Biochemist: The target is tRNA(adenine(34)) deaminase from Spiroplasma clarkii, perhaps one domain of it: MNSEILQKIILEIKKCNKSKDVPVAAILVDKNNKIVAVGKNNRERKKCILGHAEIKVINKIFKKTKSKNLAEYKMYVSLKPCLLCIAAIEQSHITEVHYFLENIKCDYWRFKTKINFFKETDGTGILEKELKLFFKNLRNKM
The starting template, a minibinder, is: NQFLQEAQQIYQEYEQIYQEVAQEFEQGSINLIQDYLDDPEASEEEYEFLFQILKRGMELFPQFEEINPEQMQQDLQDLLEEYLENQ

Predicted complex (target, then binder):
Amino acid sequence: MNSEILQKIILEIKKCNKSKDVPVAAILVDKNNKIVAVGKNNRERKKCILGHAEIKVINKIFKKTKSKNLAEYKMYVSLKPCLLCIAAIEQSHITEVHYFLENIKCDYWRFKTKINFFKETDGTGILEKELKLFFKNLRNKM
Amino acid sequence: NQFLQEAQQIYQEYEQIYQEVAQEFEQGSINLIQDYLDDPEASEEEYEFLFQILKRGMELFPQFEEINPEQMQQDLQDLLEEYLENQ
């Protein structure tokens, strides 16, 4: 596991706290594990519990290369992708997705997808702490 | 009887998961559309990509009985086995 990738994800999810977005970040790496795009949830323009960090990073590469085919890239994301993000990942032809946190809602449904998911370990515990803090603060506003 | 009540709770849990998935899918789709509308530099090709994402998401959207039916069947089987052991 590349600790540079984890450290970059941690930096990006902490920016979500400033904007009060769900702390999710995504990274695309090339076949040499070089980071080529970074994205995070951003709610400045909308009031949403779930962001689309995965889609934002895909679109960054799409805008840069003018190609919807991202098959050469691998994705790292802090939280296992939701249904809509899985759709975007499939349409971009990414087949290798690494995630750090389980998404309990994903444990109860089937997806017929060619995406291969790989669970990564966050030895720092920061990703889980930030996600739990966000939902604790959200419950308090209710 | 208690088995029937617990079986009903298993069905209700999976129905609740389905409702949460549906709400997240709807809200996520609306927010994604808004993201594209808020981007003044979004190209026609990017809107075509948005449409393909939304279309695929609708194809992936589970029906209630498709919310991991193997796990639901296992939960019900575990409940039945527990009930029979306690007879």
Structures and binding outcomes here all come from computed predictions; none has been measured. Take Y14H+R56Y, with one mutation in each binder helix: tighter, looser, or same binding?

Structural biologist: Looser, by prediction, so the template stays. His14 still packs on target Tyr108, as Tyr14 does. Arg56 packs on target Ala87 and Gln91, forms a salt bridge with Glu90 and hydrogen-bonds to the backbone of Lys112. Tyr56 keeps the packing and a hydrogen bond to Glu90, but loses the charge pairing and the Lys112 contact. That may contribute, though the two mutations aren't separated.

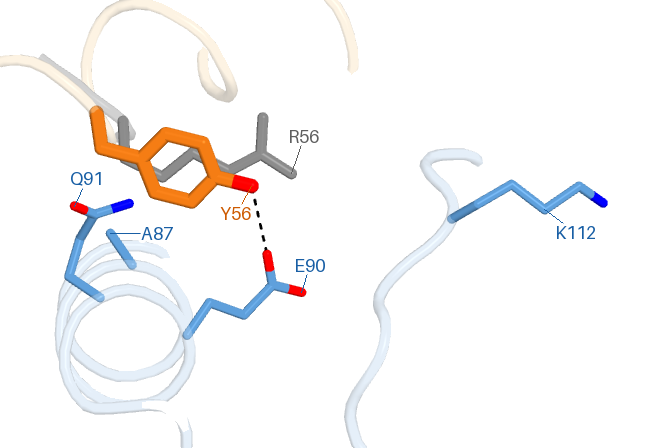
R56Y in close-up, with the old side chain gray, the new one orange, and target Ala87, Glu90, Gln91 and Lys112 blue. In every panel, a dashed line is a polar contact in that particular model; the text counts only contacts that most of the models share.

Biochemist: Next is E24A+G28L, both in helix 1. Does this mutant outperform the template?

Structural biologist: No, it is predicted to underperform by a wide margin, and the template stays. Glu24 packs on target Leu50 and Lys105 and forms a salt bridge with Lys105; Gly28 only just reaches His52 and Leu84. The mutant has no reliably predicted pose, so its new contacts can't be read. Alanine certainly can't replace glutamate's charge, but leucine at 28 could matter as much.

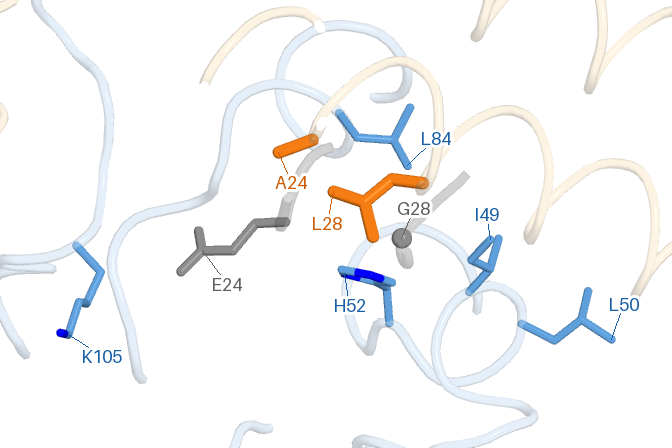
G28L and E24A in close-up, with target Ile49, Leu50, His52, Leu84 and Lys105.

Biochemist: R56V+I67L changes two helix 2 positions. Does it show enhanced affinity over the template?

Structural biologist: No, predicted affinity is greatly diminished, and the template is unchanged. Valine can't make the salt bridge that Arg56 makes with target Glu90, a likely part of the loss. Ile67 has only a marginal contact with Tyr108, and leucine is a similar greasy side chain. Again, the predicted placement is too uncertain to compare contacts.

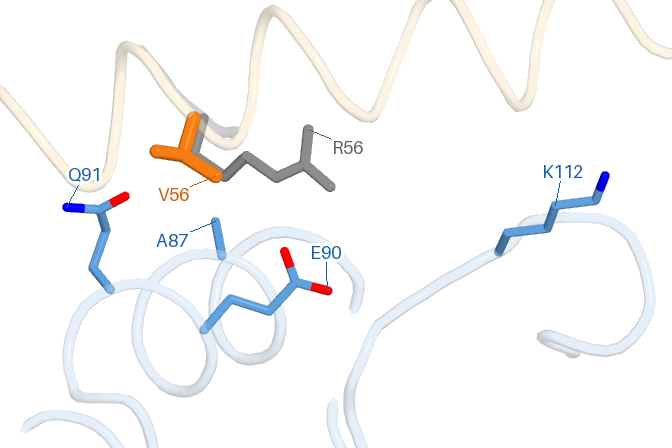
R56V in close-up, with target Ala87, Glu90, Gln91 and Lys112.

Biochemist: N68F is a single mutation near the end of helix 2. Tighter, looser, or same binding?

Structural biologist: Tighter, by prediction, so N68F joins the template. Asn68 packs on target Tyr108 and shares a backbone-to-backbone hydrogen bond with it. Phe68 loses that bond but still packs on Tyr108. A plausible reason is that an aromatic ring suits this aromatic neighbour better than a polar amide does.

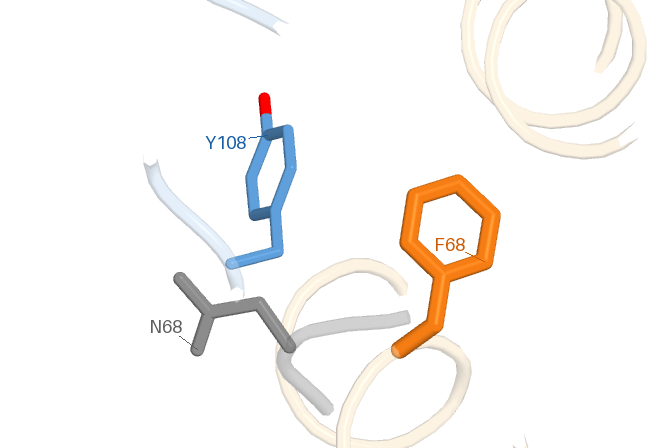
N68F in close-up, the old binder laid onto the new pose, with target Tyr108.

Biochemist: On that template, Q52E+P62A alters two more helix 2 positions. Does the mutant outperform it?

Structural biologist: Yes, it is predicted to outperform, and both mutations are carried forward. Gln52 packs on target Gln91; Glu52 keeps that contact and adds a salt bridge with Lys68. Opposite charges make this a reasonable explanation, although residue 62 changes too. Neither Pro62 nor Ala62 has a steady target contact. The gain comes despite losses elsewhere, including the salt bridge between binder Glu70 and target Arg110.

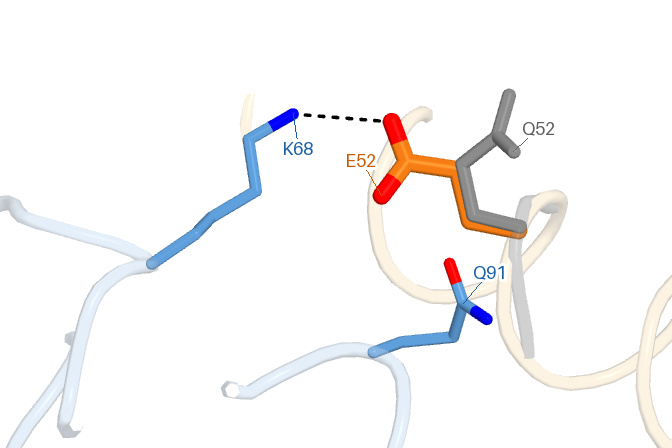
Q52E in close-up, with target Lys68 and Gln91.

Biochemist: Y36R+F49D puts a charge into each helix. Does it show enhanced affinity over the template?

Structural biologist: No, predicted affinity is greatly diminished; the template stays. Phe49 packs on target Ile58, Phe62, Lys68, Gln91 and Ser92. Asp49 gains a salt bridge with Lys68 and a backbone hydrogen bond to Gln91, but gives up that broad packing. Tyr36 also loses its hydrogen bond to Asn59 on becoming arginine. The likely lesson is that a salt bridge doesn't repay the lost contacts.

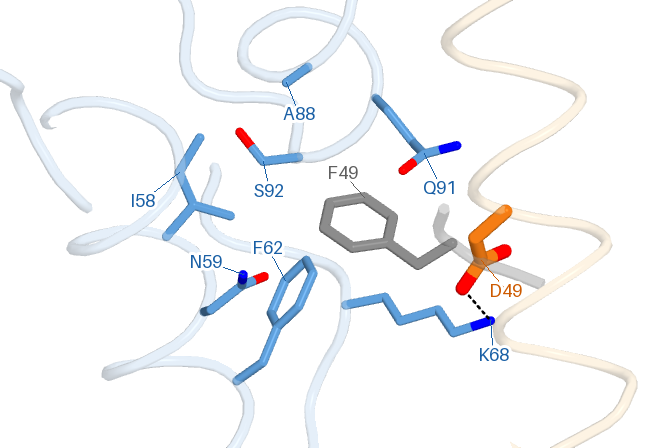
F49D in close-up, with target Ile58, Asn59, Phe62, Lys68, Ala88, Gln91 and Ser92.

Biochemist: L60F+F68W enlarges two helix 2 side chains. Tighter, looser, or same binding?

Structural biologist: Looser, by prediction, and the template stays. Leu60 packs on target Ile86, Ala87 and Phe111; Phe60 keeps these and adds Leu83 and Thr113. Trp68 still packs on Tyr108. Yet binder Tyr14 loses Tyr108 and Ile67 loses Arg110. The extra bulk may disturb these neighbours, but which mutation is responsible is unclear.

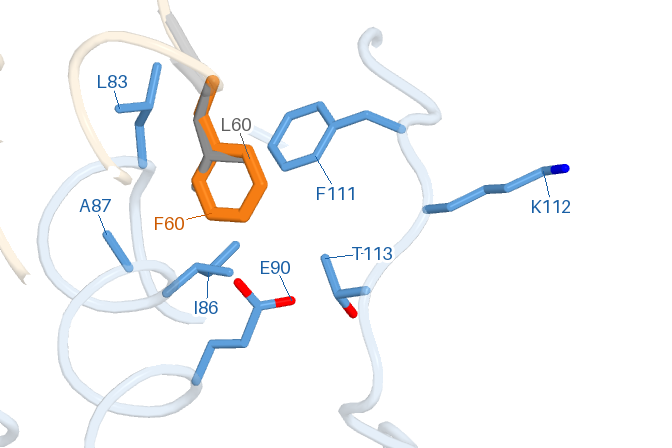
L60F in close-up, with target Leu83, Ile86, Ala87, Glu90, Phe111, Lys112 and Thr113.

Biochemist: E45M swaps a charge for a greasy side chain at the start of helix 2. Does it outperform the template?

Structural biologist: No, the two are predicted to perform alike, so the template stays. Glu45 makes only marginal contact with target Phe62 and Lys68, while Met45 packs on Phe62. This one added contact doesn't translate into a predicted gain, and the contacts don't say why.

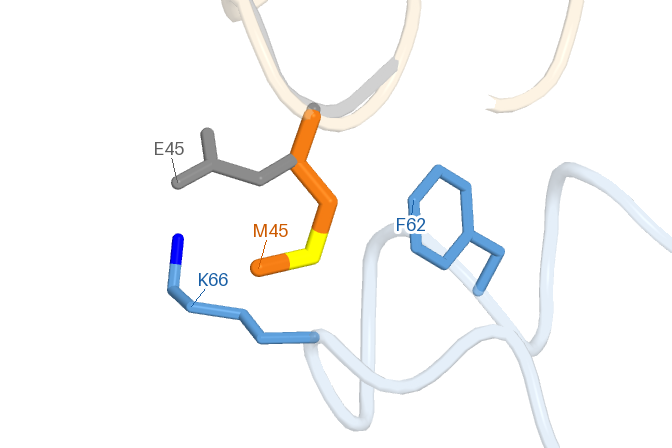
E45M in close-up, with target Phe62 and Lys66.

Biochemist: F25H+E46A makes one change in each helix. Does it show enhanced affinity over the template?

Structural biologist: No, predicted affinity is comparable, and the template stays. His25 packs on target Leu84 just as Phe25 does. Glu46 packs on Phe62 and Lys63 and forms a salt bridge with Lys63; Ala46 retains only Phe62. That salt bridge therefore looks dispensable, unless the histidine offsets its loss.

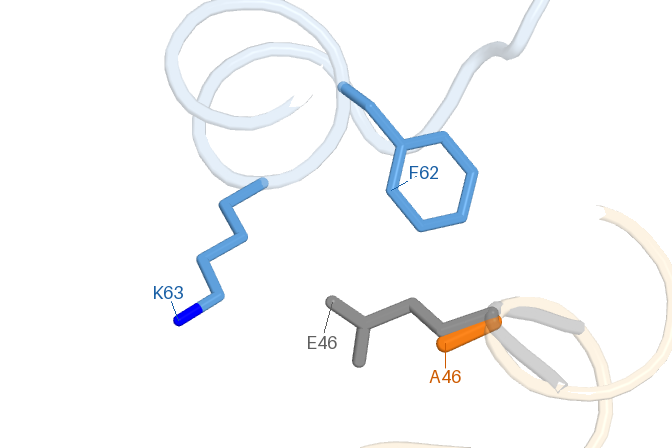
E46A in close-up, with target Phe62 and Lys63.

Biochemist: Q27H+I67Y introduces a ring into each helix. Tighter, looser, or same binding?

Structural biologist: Tighter, by prediction, and both mutations enter the template. Gln27 has no steady target contact, whereas His27 packs on target Cys48. Ile67 packs on Arg110; Tyr67 spans Tyr108, Trp109 and Arg110. The larger aromatic side chain probably helps by covering more of this stretch, though the pair is tested only together.

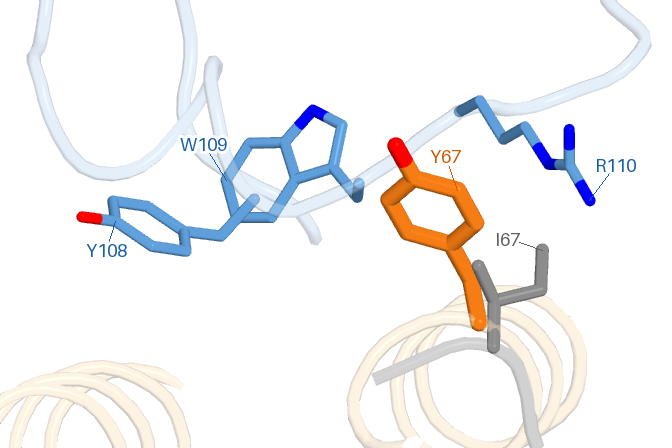
I67Y in close-up, with target Tyr108, Trp109 and Arg110.

Biochemist: Y67Q+F68I removes two neighbouring rings from helix 2. Does the mutant outperform the template?

Structural biologist: No, it is predicted to underperform, so both rings stay. Gln67 keeps target Trp109 and Arg110 and hydrogen-bonds to the backbone of Arg110, but loses Tyr108. Ile68 moves from Tyr108 to Trp109. Binder Tyr14 and Ile17 also lose Tyr108. The likely cost is aromatic packing around that tyrosine, with the share of each mutation unknown.

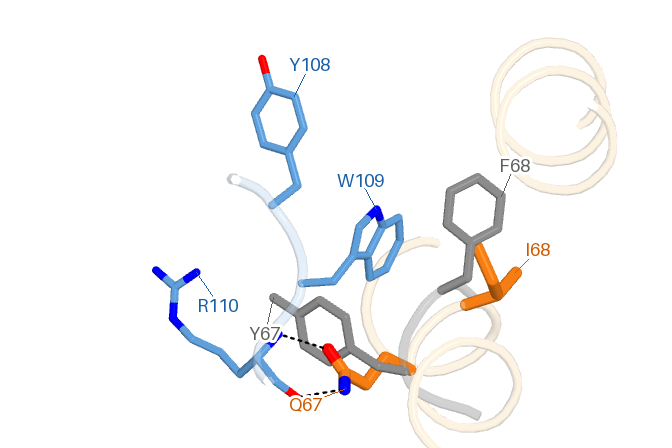
Y67Q and F68I in close-up, with target Tyr108, Trp109 and Arg110.

Biochemist: E45K+R56Q changes charge at two helix 2 positions. Does it show enhanced affinity over the template?

Structural biologist: No, predicted affinity is comparable, and the template stays. Lys45, like Glu45, makes only marginal contact, now just with target Phe62. Gln56 keeps Arg56's packing on Ala87 and Gln91 and replaces the salt bridge with Glu90 by a hydrogen bond. Glutamine's polar side chain seems an adequate stand-in here.

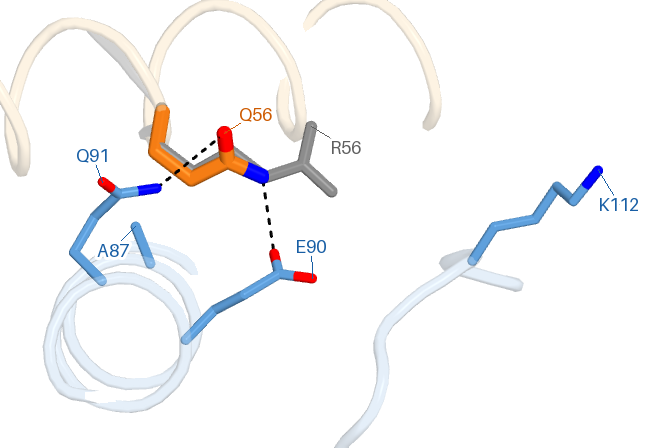
R56Q in close-up, with target Ala87, Glu90, Gln91 and Lys112.

Biochemist: D39N+Y67V affects the loop between the helices and helix 2. Tighter, looser, or same binding?

Structural biologist: Looser, by prediction; the template stays. Asp39 forms a salt bridge with target Lys63, while uncharged Asn39 has no steady contact. Val67 keeps Arg110 but loses Tyr108 and Trp109, as expected for a smaller side chain without a ring. Either loss could contribute.

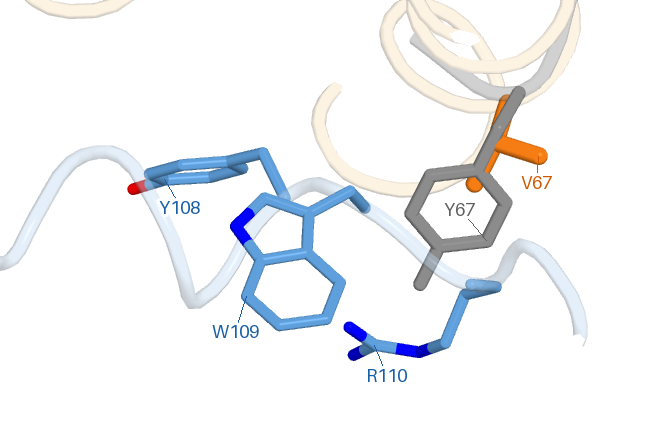
Y67V in close-up, with target Tyr108, Trp109 and Arg110.

Biochemist: F49I+L60A trims two greasy helix 2 side chains. Does the mutant outperform the template?

Structural biologist: No, it is predicted to underperform badly, and the template stays. Ile49 keeps target Phe62 and Lys68 but loses Ile58, Gln91 and Ser92. Ala60 keeps Phe111 but loses Ile86 and Ala87. Less greasy surface at both sites probably explains the drop, without showing which matters more.

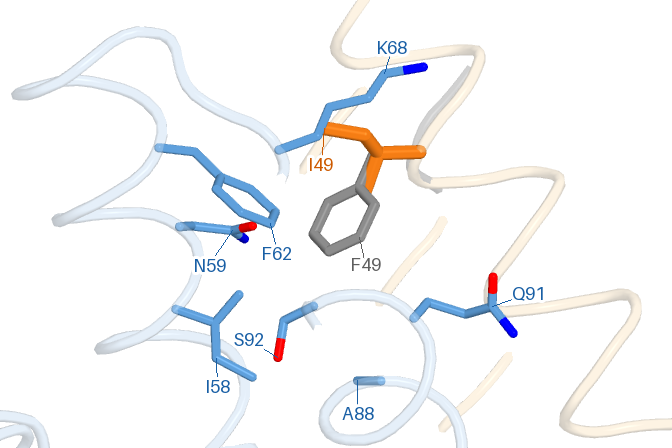
F49I in close-up, with target Ile58, Asn59, Phe62, Lys68, Ala88, Gln91 and Ser92.

Biochemist: S29E+E45L adds a charge to helix 1 and removes one from helix 2. Does it show enhanced affinity over the template?

Structural biologist: No, predicted affinity is greatly diminished, so the template stays. Leu45 packs on target Phe62, much as Met45 does without harm. Ser29 only grazes Leu84, and Glu29 has no steady contact. The whole pose shifts, and binder Val21 and Leu32 lose Trp109 and Leu84. Suspicion falls on S29E, but it is never tested alone.

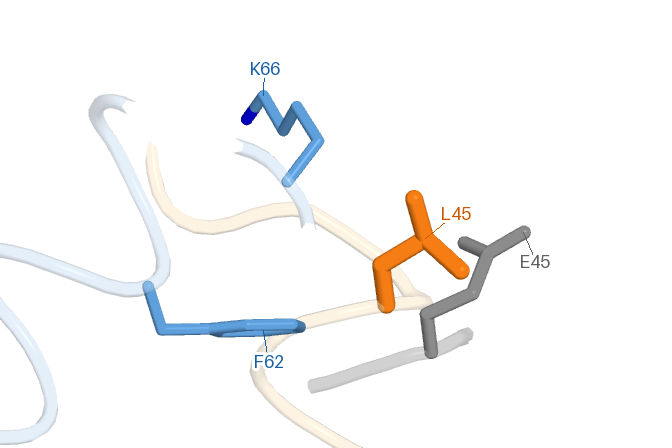
E45L in close-up, with target Phe62 and Lys66.

Biochemist: E13Y+G28W places two large rings in helix 1. Tighter, looser, or same binding?

Structural biologist: Much looser, by prediction; the template stays. Tyr13 keeps Glu13's hydrogen bond to target Tyr108 and adds packing. Gly28 offers a backbone hydrogen bond to His52; Trp28 loses it while packing on His52 and Leu84. Tryptophan's bulk is a likely problem, since binder Tyr36 also loses its hydrogen bond to Asn59.

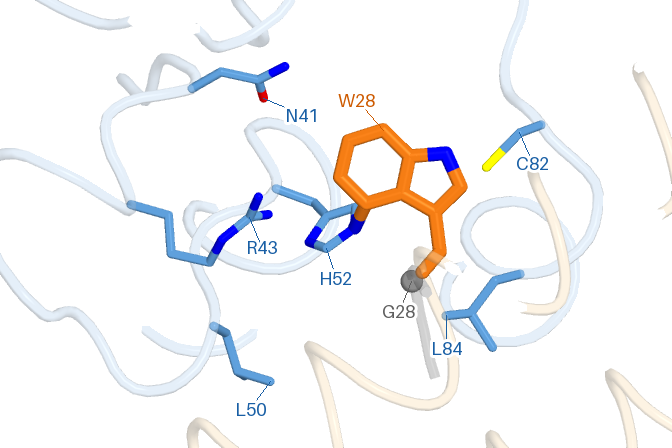
G28W in close-up, with target Asn41, Arg43, Leu50, His52, Cys82 and Leu84.

Biochemist: I53N+L60F pairs a polar swap with a larger ring in helix 2. Does the mutant outperform the template?

Structural biologist: No, it is predicted to underperform badly, and the template stays. Ile53 packs on target Ala88 and Gln91; Asn53 keeps Ala88 and hydrogen-bonds to the backbone of Leu84. Phe60 keeps Leu60's contacts and adds Thr113. Binder Phe49, however, loses Phe62 and Lys68. A polar group in a greasy patch is a plausible culprit, but L60F may share the blame.

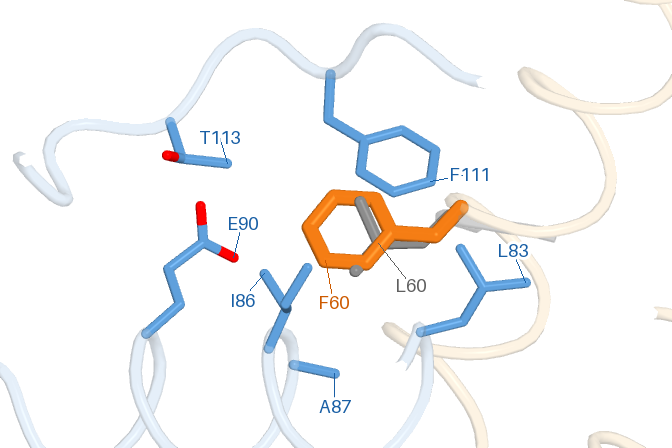
L60F in close-up, with target Leu83, Ile86, Ala87, Glu90, Phe111 and Thr113.

Biochemist: Which design stands at the end?

Structural biologist: The best overall is the template carrying Q27H+Q52E+P62A+I67Y+N68F, predicted to bind far better than the start: NQFLQEAQQIYQEYEQIYQEVAQEFEHGSINLIQDYLDDPEASEEEYEFLFEILKRGMELFAQFEEYFPEQMQQDLQDLLEEYLENQ

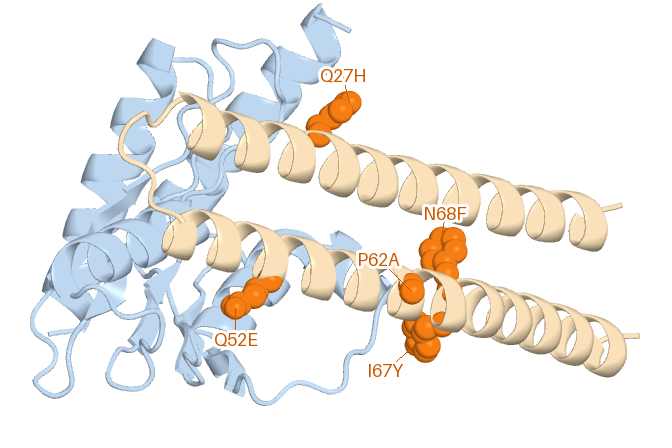
The whole final complex, with the target pale blue, the binder pale orange, and side chains that differ from the start as orange spheres.

Biochemist: So what does this target want from a binder?

Structural biologist: The predictions favor aromatic side chains at 67 and 68, against target Tyr108, Trp109 and Arg110. Phe68 has the clearest support, because N68F is tested alone. At 49, they favor keeping phenylalanine: both aspartate and isoleucine come with large losses, though always beside another mutation. Leucine is the safest choice at 60, where alanine and phenylalanine both appear in weaker mutants, and isoleucine at 53 is worth keeping.

Charge helps where it has a partner. Glu52 facing Lys68 appears in a improved design, and Glu24 facing Lys105 and Asp39 facing Lys63 are prudent to retain. Position 56 wants a long polar side chain: arginine and glutamine look equivalent, while tyrosine and valine accompany losses. Positions 45 and 46 look more tolerant.

Avoid bulk at Gly28, where leucine and tryptophan both accompany large losses, and avoid trading broad greasy packing for a single polar contact. Since most of these mutations are tested in pairs, the advice about individual positions remains provisional.